# Designing a minibinder against a DUF4105 domain-containing protein

Our target was a DUF4105 domain-containing protein from the Telluria group, and the sequence may represent just one domain of it. The site was an exposed β-strand with its neighbouring loops and helices. Every structure and binding outcome here was computed, not measured.

Target sequence: MPKLEQPNEKLKAGVAILTNEVTTLQVKAPSIEILIGGPYRGKDGEMHTYGHAALRVITATQERIYDFGRYGATTGEFGAEGEGILRVWDKFDPYIAGENSYGRATKGFTYLIPNDKAEAVINYYESITAKATIRRTKHPNQKEYKLPTPYHALSKNCATVTLDGARLGLPGIEAGQERLNEGRGLGTSEKMAARARNFGAWPSKIFMPADVQAMLEGNKALPPRKVTTYGKR

Our starting binder, 76 residues long: SVEDLIEKREIYKDEDGKERLIIIADVSGLSDEEIAEATDELIDLAIDTMAELDIEEFTIILKKKADFDYKEAKEN

The predicted pose of the binder on its target:
């Protein structure tokens, strides 16, 4: 885990350790950025309407991006289930380059937060990866973890795992979410499945990336510091 | 206090035109343990300063030799 690494294992987050005459430290404003990827058309022409959500966390000394998804074996009626894989990135550029390569835009909602809360978010994800199986990764800036809890598109997915971390950095970010939980990106049969899975009641908590976006855009009590669009629209 | 170590503060614009704050702290008289403690305190100061001035990046330069010329190091 990054916080448990030896201090001299280099600080790949941009802190330069120079000569015996001087040391230079780069300190960034602690923050989270909630990243919402929109729908896109795949190379075979198929529309992918669910979107994606990820969490970027900046502490004074570290940067991490967390995204959870169906990056392993999948199952279920429409491929909605499978191995829940948490990807942990230590640099933003390779993460966002991968997202841009799908031809979709990502909106990032940035919030400045106290450093202790940014560290708490990182510590949360470290606590759940400590119980996970490490998977081999193809990217030098990425680690993959198979979590004990599987992925399910309608209940434990990229949006819910993103919000699990975000609420630690920003208590109150989810206030009033029940009214915004419309299941954006789902068709009728998928919404019926979500109700059936929740004993006939519509879920009270947001589980779709587009609903996260609507919640963030509508939250006047906690406006983002900035909203950034990455990639092509 | 750690502010007594600060010998210079500068505001400059980076390549993208964003304002950044640099401080230069003279730690040449400190042990390695004292430098580590001062570093933690300077990071906390940087976080508070960035919040007050609405700046997203802060550079701390720790001079380990009193006669070190920051202008030359900054350009290199």
């Amino acid at each position: 885990m990054p916080k448990l690494e030896q201090p001299n294992e280099k600080l790949k987050a941009g802190v330069a350790i120079l000569t015996n005459e001087v040391t230079t430290l780069q300190v960034k404003a602690p923050s989270i950025e909630i990243l919402i990827g929109g729908p896109y058309r795949g190379k075979d022409g198929e529309m992918h309407t669910y979107g994606h959500a990820a969490l970027r966390v900046i502490t004074a000394t570290q940067e991490r991006i967390y995204d959870f998804g169906r990056y392993g074996a999948t199952t279920g009626e429409f491929g909605a289930e499978g191995e829940g894989i948490l990807r942990v990135w230590d640099k933003f550029d390779p993460y966002i380059a991968g997202e841009n390569s799908y031809g979709r835009a990502t909106k990032g909602f940035t919030y400045l937060i106290p450093n202790d809360k940014a560290e708490a978010v990182i510590n949360y994800y470290e606590s759940i990866t400590a119980k996970a199986t490490i998977r081999r990764t193809k990217h030098p800036n990425q680690k993959e973890y198979k979590l004990p809890t599987p992925y399910h598109a309608l209940s434990k997915n990229c949006a819910t795992v993103t919000l699990d971390g975000a609420r630690l950095g920003l208590p109150g970010i989810e206030a009033g979410q029940e009214r915004l939980n419309e299941g954006r990106g789902l068709g009728t049969s998928e919404k019926m499945a979500a109700r059936a899975r929740n004993f006939g009641a519509w879920p009270s908590k947001i589980f779709m990336p587009a609903d996260v976006q609507a919640m963030l855009e509508g939250n006047k009590a906690l406006p983002p510091r900035k909203v950034t669009t990455y990639g092509k629209r | 206090s750690v502010e007594d170590l600060i010998e210079k503060r500068e505001i400059y614009k980076d390549e993208d035109g964003k304002e950044r704050l640099i401080i230069i702290a003279d730690v040449s008289g400190l042990s390695d343990e004292e430098i580590a403690e001062a570093t933690d305190e300077l990071i906390d100061l940087a976080i508070d300063t960035m919040a007050e001035l609405d700046i997203e990046e802060f550079t701390i330069i720790l001079k380990k030799k009193a006669d070190f010329d920051y202008k030359e190091a900054k350009e290199n």

The binder's third strand and adjoining loops paired with the target's backbone at E21, T23, L25, V27 and A29. The binder's first helix rested on target V27, K28, A29, A60 and N115, while binder D54 and E56 formed salt bridges with target R225, and E56 also with K226. Each round started from the best design so far, the incumbent, and was compared with it.

## 1. E57Y/L62V/K63Q

We began in the third strand, where E57Y/L62V/K63Q left us with a far weaker predicted binder. Binder L62 had hydrogen-bonded to the backbone of target T23 and packed against it, while E57 and K63 only grazed the target. The variant had no reliable pose, so we could not tell which change did the damage. The starting design remained the incumbent.

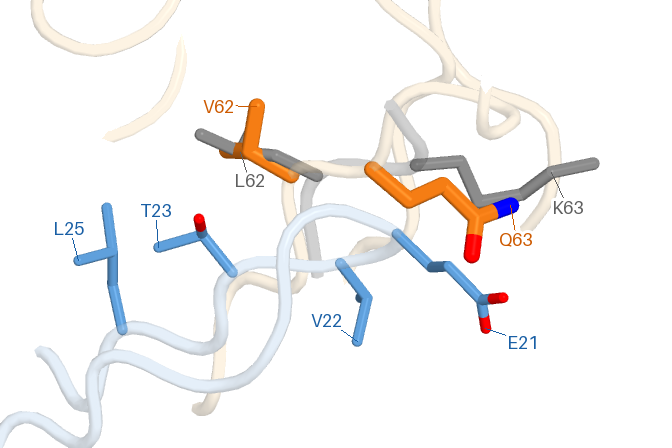
L62V and K63Q laid onto the earlier pose near target E21, V22, T23 and L25, with old side chains gray, new ones orange and target residues blue. Throughout, dashed lines are the polar contacts of just the one model drawn; the text follows the consensus of the predictions, so the two can differ.

## 2. D54Q

Given D54Q, in the loop after the first helix, predicted binding dropped. The aspartate's salt bridge with target R225 gave way to a backbone hydrogen bond, and packing on target Q26 and V27 thinned. Neutral glutamine cannot balance arginine's charge, which probably explained the loss. We set it aside.

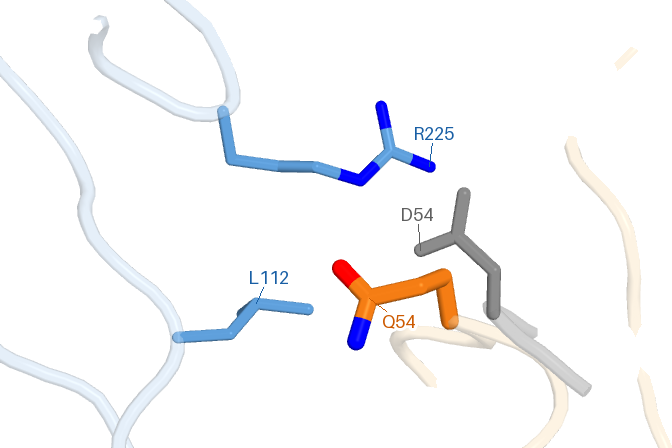
D54Q with target L112 and R225.

## 3. L62F

The L62F variant, in the third strand, brought no predicted gain or loss. Phenylalanine kept leucine's contacts with target T23 and also reached target L25, as did binder I43. There was apparently room for a ring, but no reward for it, and leucine stayed.

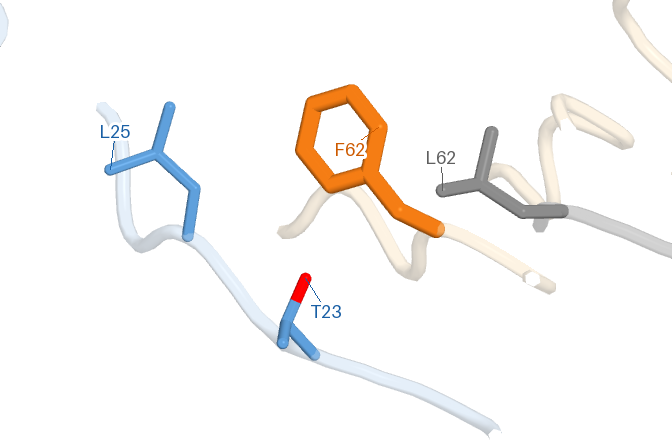
L62F with target T23 and L25.

## 4. F58I

F58I, also in the third strand, gave us a stronger predicted binder and a new incumbent. Both residues made the same backbone hydrogen bond with target V27, so that contact did not explain the gain. The pose shifted, however. Isoleucine is compact and β-branched, and it may have steadied the strand or let it sit better against the target.

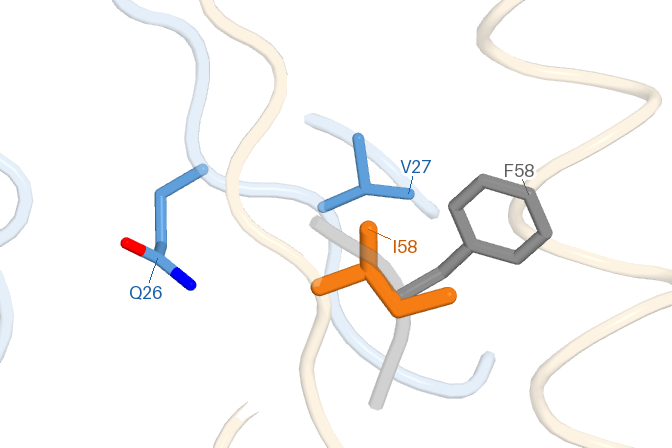
F58I with target Q26 and V27.

## 5. A51Y

With A51Y in the first helix, predicted binding fell. Alanine had made no lasting contact, whereas tyrosine packed against target L112 and hydrogen-bonded to the backbone of I113. But the pose moved, so the bulky ring may have gained those contacts at the expense of the overall fit. We kept alanine.

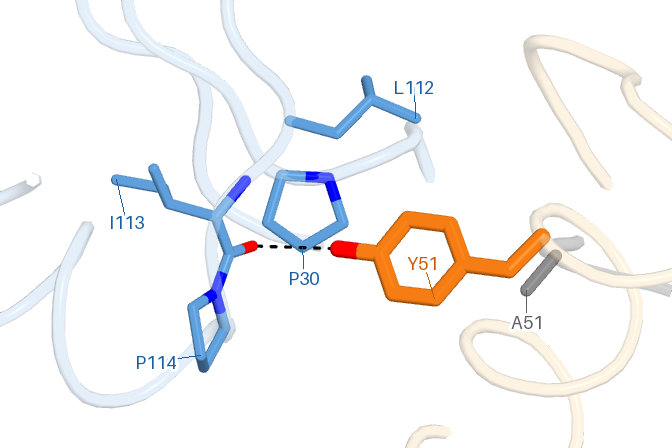
A51Y with target P30, L112, I113 and P114.

## 6. I22L/K65N/E75Y

The I22L/K65N/E75Y variant was predicted to bind worse, and we dropped it. Binder position 22, in the second strand, stayed clear of the target, and loop position 75 lost only glancing contacts. In the incumbent, loop residue K65 had formed a salt bridge with target E21, but asparagine merely brushed target N20. As the pose shifted, binder E56 lost its bridge to target K226, and binder K64 its hydrogen bond to T23. No single change could be blamed.

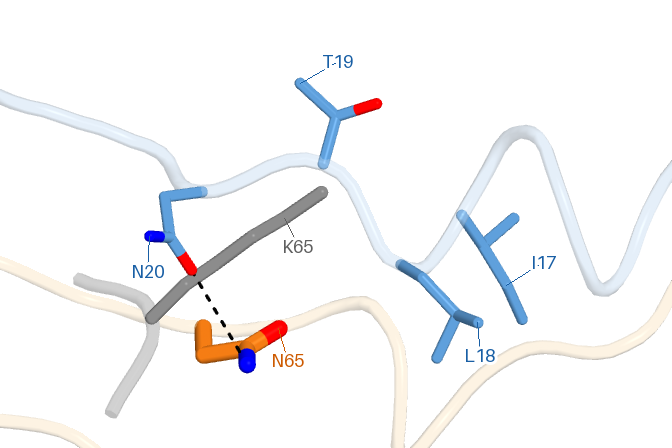
K65N with target I17, L18, T19 and N20, the old binder laid onto the new pose.

## 7. I58Y/I61V/F68Y

I58Y/I61V/F68Y left the binder much weaker in prediction, and the incumbent stood. Strand position 58 kept its backbone bond to target V27, strand position 61 still only skimmed the target, and loop position 68 still lay on target E21 and V22. Yet the pose moved, separating binder A46 from V27 and binder E57 from target K28. Restoring a ring at 58 was a plausible cause, given round 4, though it was not isolated.

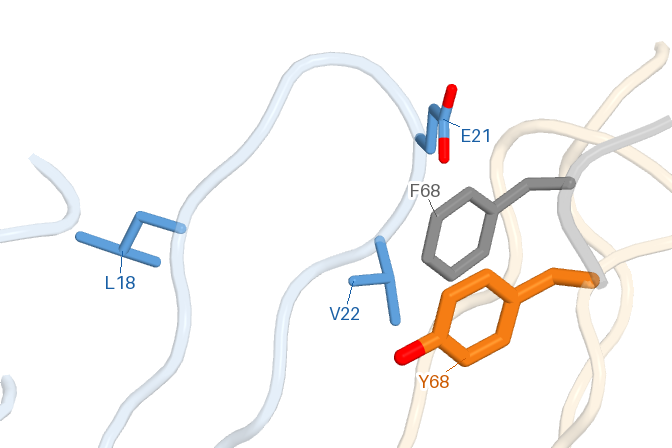
F68Y with target L18, E21 and V22.

## 8. M50G

Given M50G in the first helix, predicted binding dropped sharply. Methionine had stretched across target V27, K28 and A29, and glycine touched none of them steadily. Binder A46 and I60 also came away from V27, although I60 picked up target L25. Losing the side chain probably hollowed out a hydrophobic cluster, and glycine may have loosened the helix too. Methionine stayed.

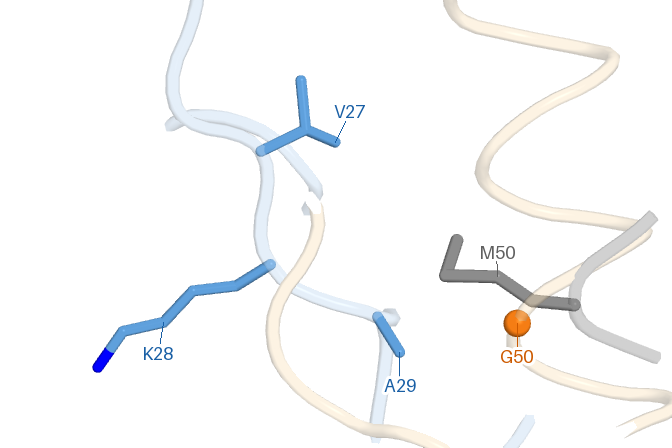
M50G with target V27, K28 and A29.

## 9. A46K/L62K/Y70M

The A46K/L62K/Y70M variant was another we discarded, with far worse predicted binding. Helix position 46 stopped packing on target V27. Strand position 62 kept its backbone bond to target T23 but lost its packing, and loop position 70 lost a faint contact. In the shifted pose, the helix gained contacts with target L112 and N115, while binder M50 left V27 and K28. Charged lysines probably suited these packing positions poorly, though neither was tested alone.

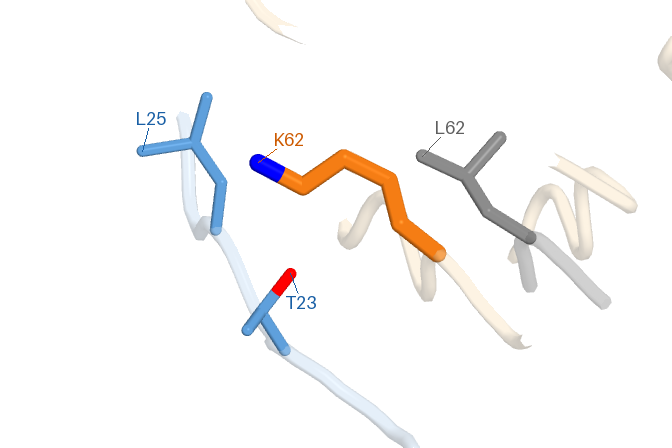
L62K with target T23 and L25.

## 10. E57H/I61V/K65I

E57H/I61V/K65I made a stronger predicted binder, which became the incumbent. In the strand, histidine kept glutamate's hydrogen bond to target Q26 and its packing on K28, though not its packing on Q26. Binder V61 remained peripheral, and loop residue I65 gave up the salt bridge with target E21.

The pose shifted, bringing binder I43 onto target T61 and binder E56 onto target A29. Other contacts were lost, and binder K18 came near the like-charged target K226. These mixed effects offered no clear explanation, and the credit belonged to the three changes together.

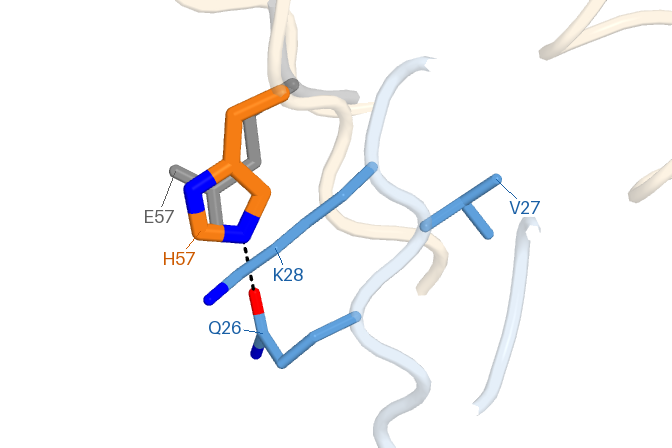
E57H with target Q26, V27 and K28.

## 11. I47A/D54N/K74I

With I47A/D54N/K74I, predicted binding fell steeply, and we kept the incumbent. Helix residue I47 had packed on target A60 and N115, loop residue D54 had paired with target R225, and loop residue K74 had no stable contact. No dependable pose emerged. Removing hydrophobic bulk and a charge together may have cost the binder two anchors.

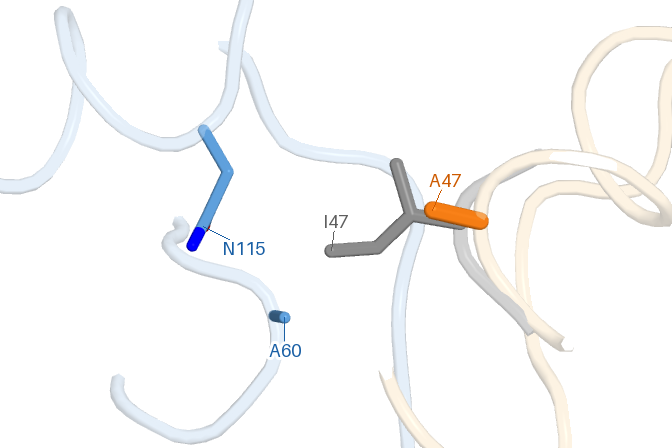
I47A laid onto the earlier pose, with target A60 and N115.

## 12. A51Y

The A51Y variant of the newer incumbent was predicted to bind far worse, so again we dropped it. Where alanine had made no steady contact, tyrosine hydrogen-bonded to the backbone of target I113. Meanwhile, binder I43 lost target T61, and binder E56 lost its packing on target A29 and its bridge to K226. On both backgrounds, the ring seemed to cost more than it added.

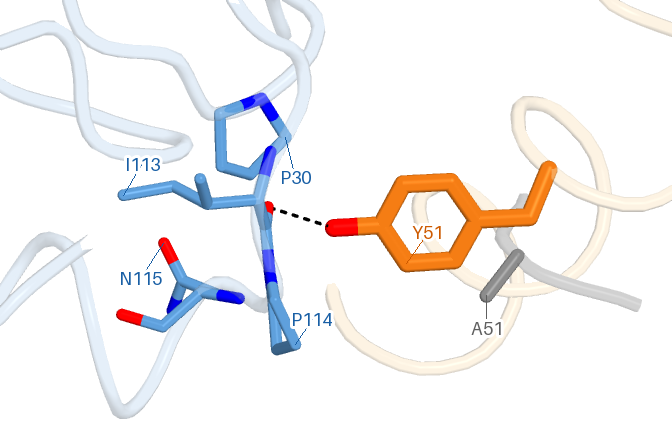
A51Y with target P30, I113, P114 and N115.

## 13. A46Q/M50R/L62F

A46Q/M50R/L62F left a far weaker predicted binder, which went no further. Helix residues A46 and M50 had both packed on target V27, and strand residue L62 had paired with target T23. The variant's pose was too uncertain to read. Since L62F alone had been neutral earlier, suspicion fell on the polar helix changes, especially an arginine placed near target K28.

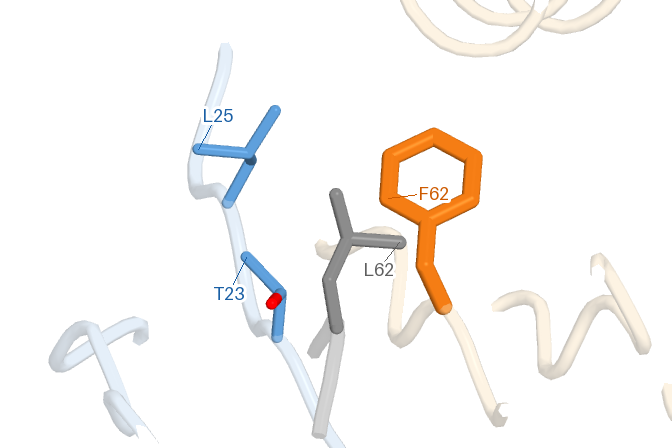
L62F with target T23 and L25.

## 14. M50L/D54N/I58L

Given M50L/D54N/I58L, predicted binding dropped a long way, and the incumbent held. Leucine at helix position 50 reached only target A29, and loop residue N54 traded the salt bridge with target R225 for hydrogen bonds. Strand residue L58 kept its backbone bond and added packing on target V27, but binder A46 lost V27 as the pose moved. The missing charge echoed round 2, although any of the changes could have contributed.

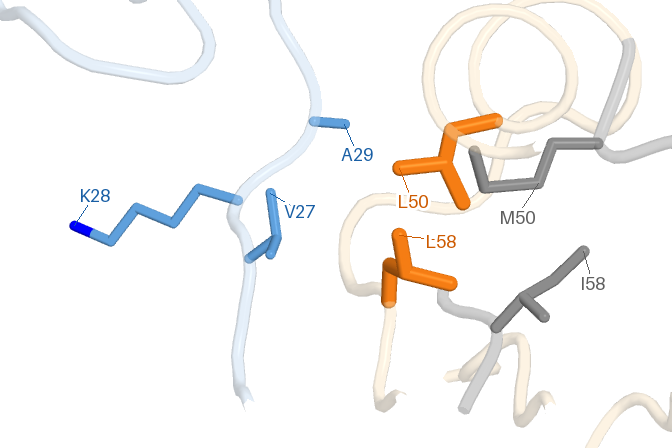
M50L and I58L with target V27, K28 and A29.

## 15. M50L/H57M/A66P

The M50L/H57M/A66P variant was predicted to bind worse, and we let it go. This time, leucine in the helix kept methionine's contacts with target V27, K28 and A29. Strand residue M57 packed on target Q26 and K28 but lacked histidine's hydrogen bond, and loop residue P66 lost a light touch on target L18. The pose shifted, and binder R20 also lost its bond to Q26. Leaving that glutamine with fewer polar partners may have hurt, though the changes were not separated.

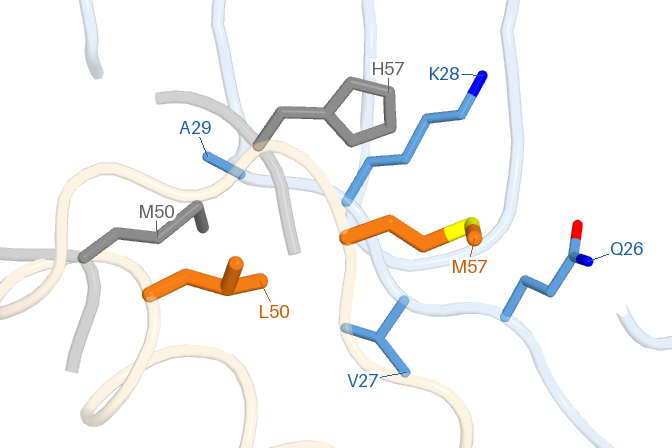
M50L and H57M with target Q26, V27, K28 and A29.

## What this target wants

The best design came from round 10 and carried E57H/F58I/I61V/K65I. Its modelled interface was confident, and its predicted binding was far better than at the start.

Final sequence: SVEDLIEKREIYKDEDGKERLIIIADVSGLSDEEIAEATDELIDLAIDTMAELDIEHITIVLKKIADFDYKEAKEN

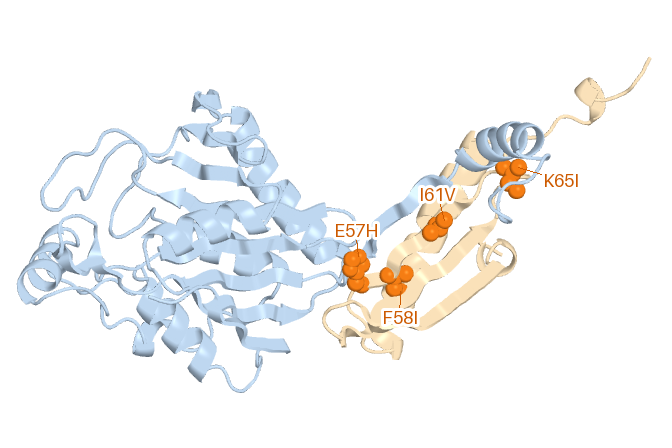
The final complex, target pale blue and binder pale orange, with side chains that differ from the start as orange spheres.

The predictions favored backbone pairing from binder positions 56, 58, 60, 62 and 64 along target A29 to E21. Isoleucine did best at binder position 58, and 62 accepted leucine or phenylalanine. Polar partners for target Q26, supplied by binder R20, H57 and T59, were part of the best design.

They also favored a hydrophobic cover for target V27 from binder I43, A46, M50 and I60, with I47 against target A60 and N115. Acidic side chains at binder 54 and 56 suited the basic patch at target R225 and K226.

The predictions argued against glycine at binder position 50, tyrosine at 51 and a neutral amide at 54. Less certainly, they disfavored a ring at 58, long polar side chains at 46 and 50, and lysine at 62. Added contacts alone did not reliably improve predicted binding.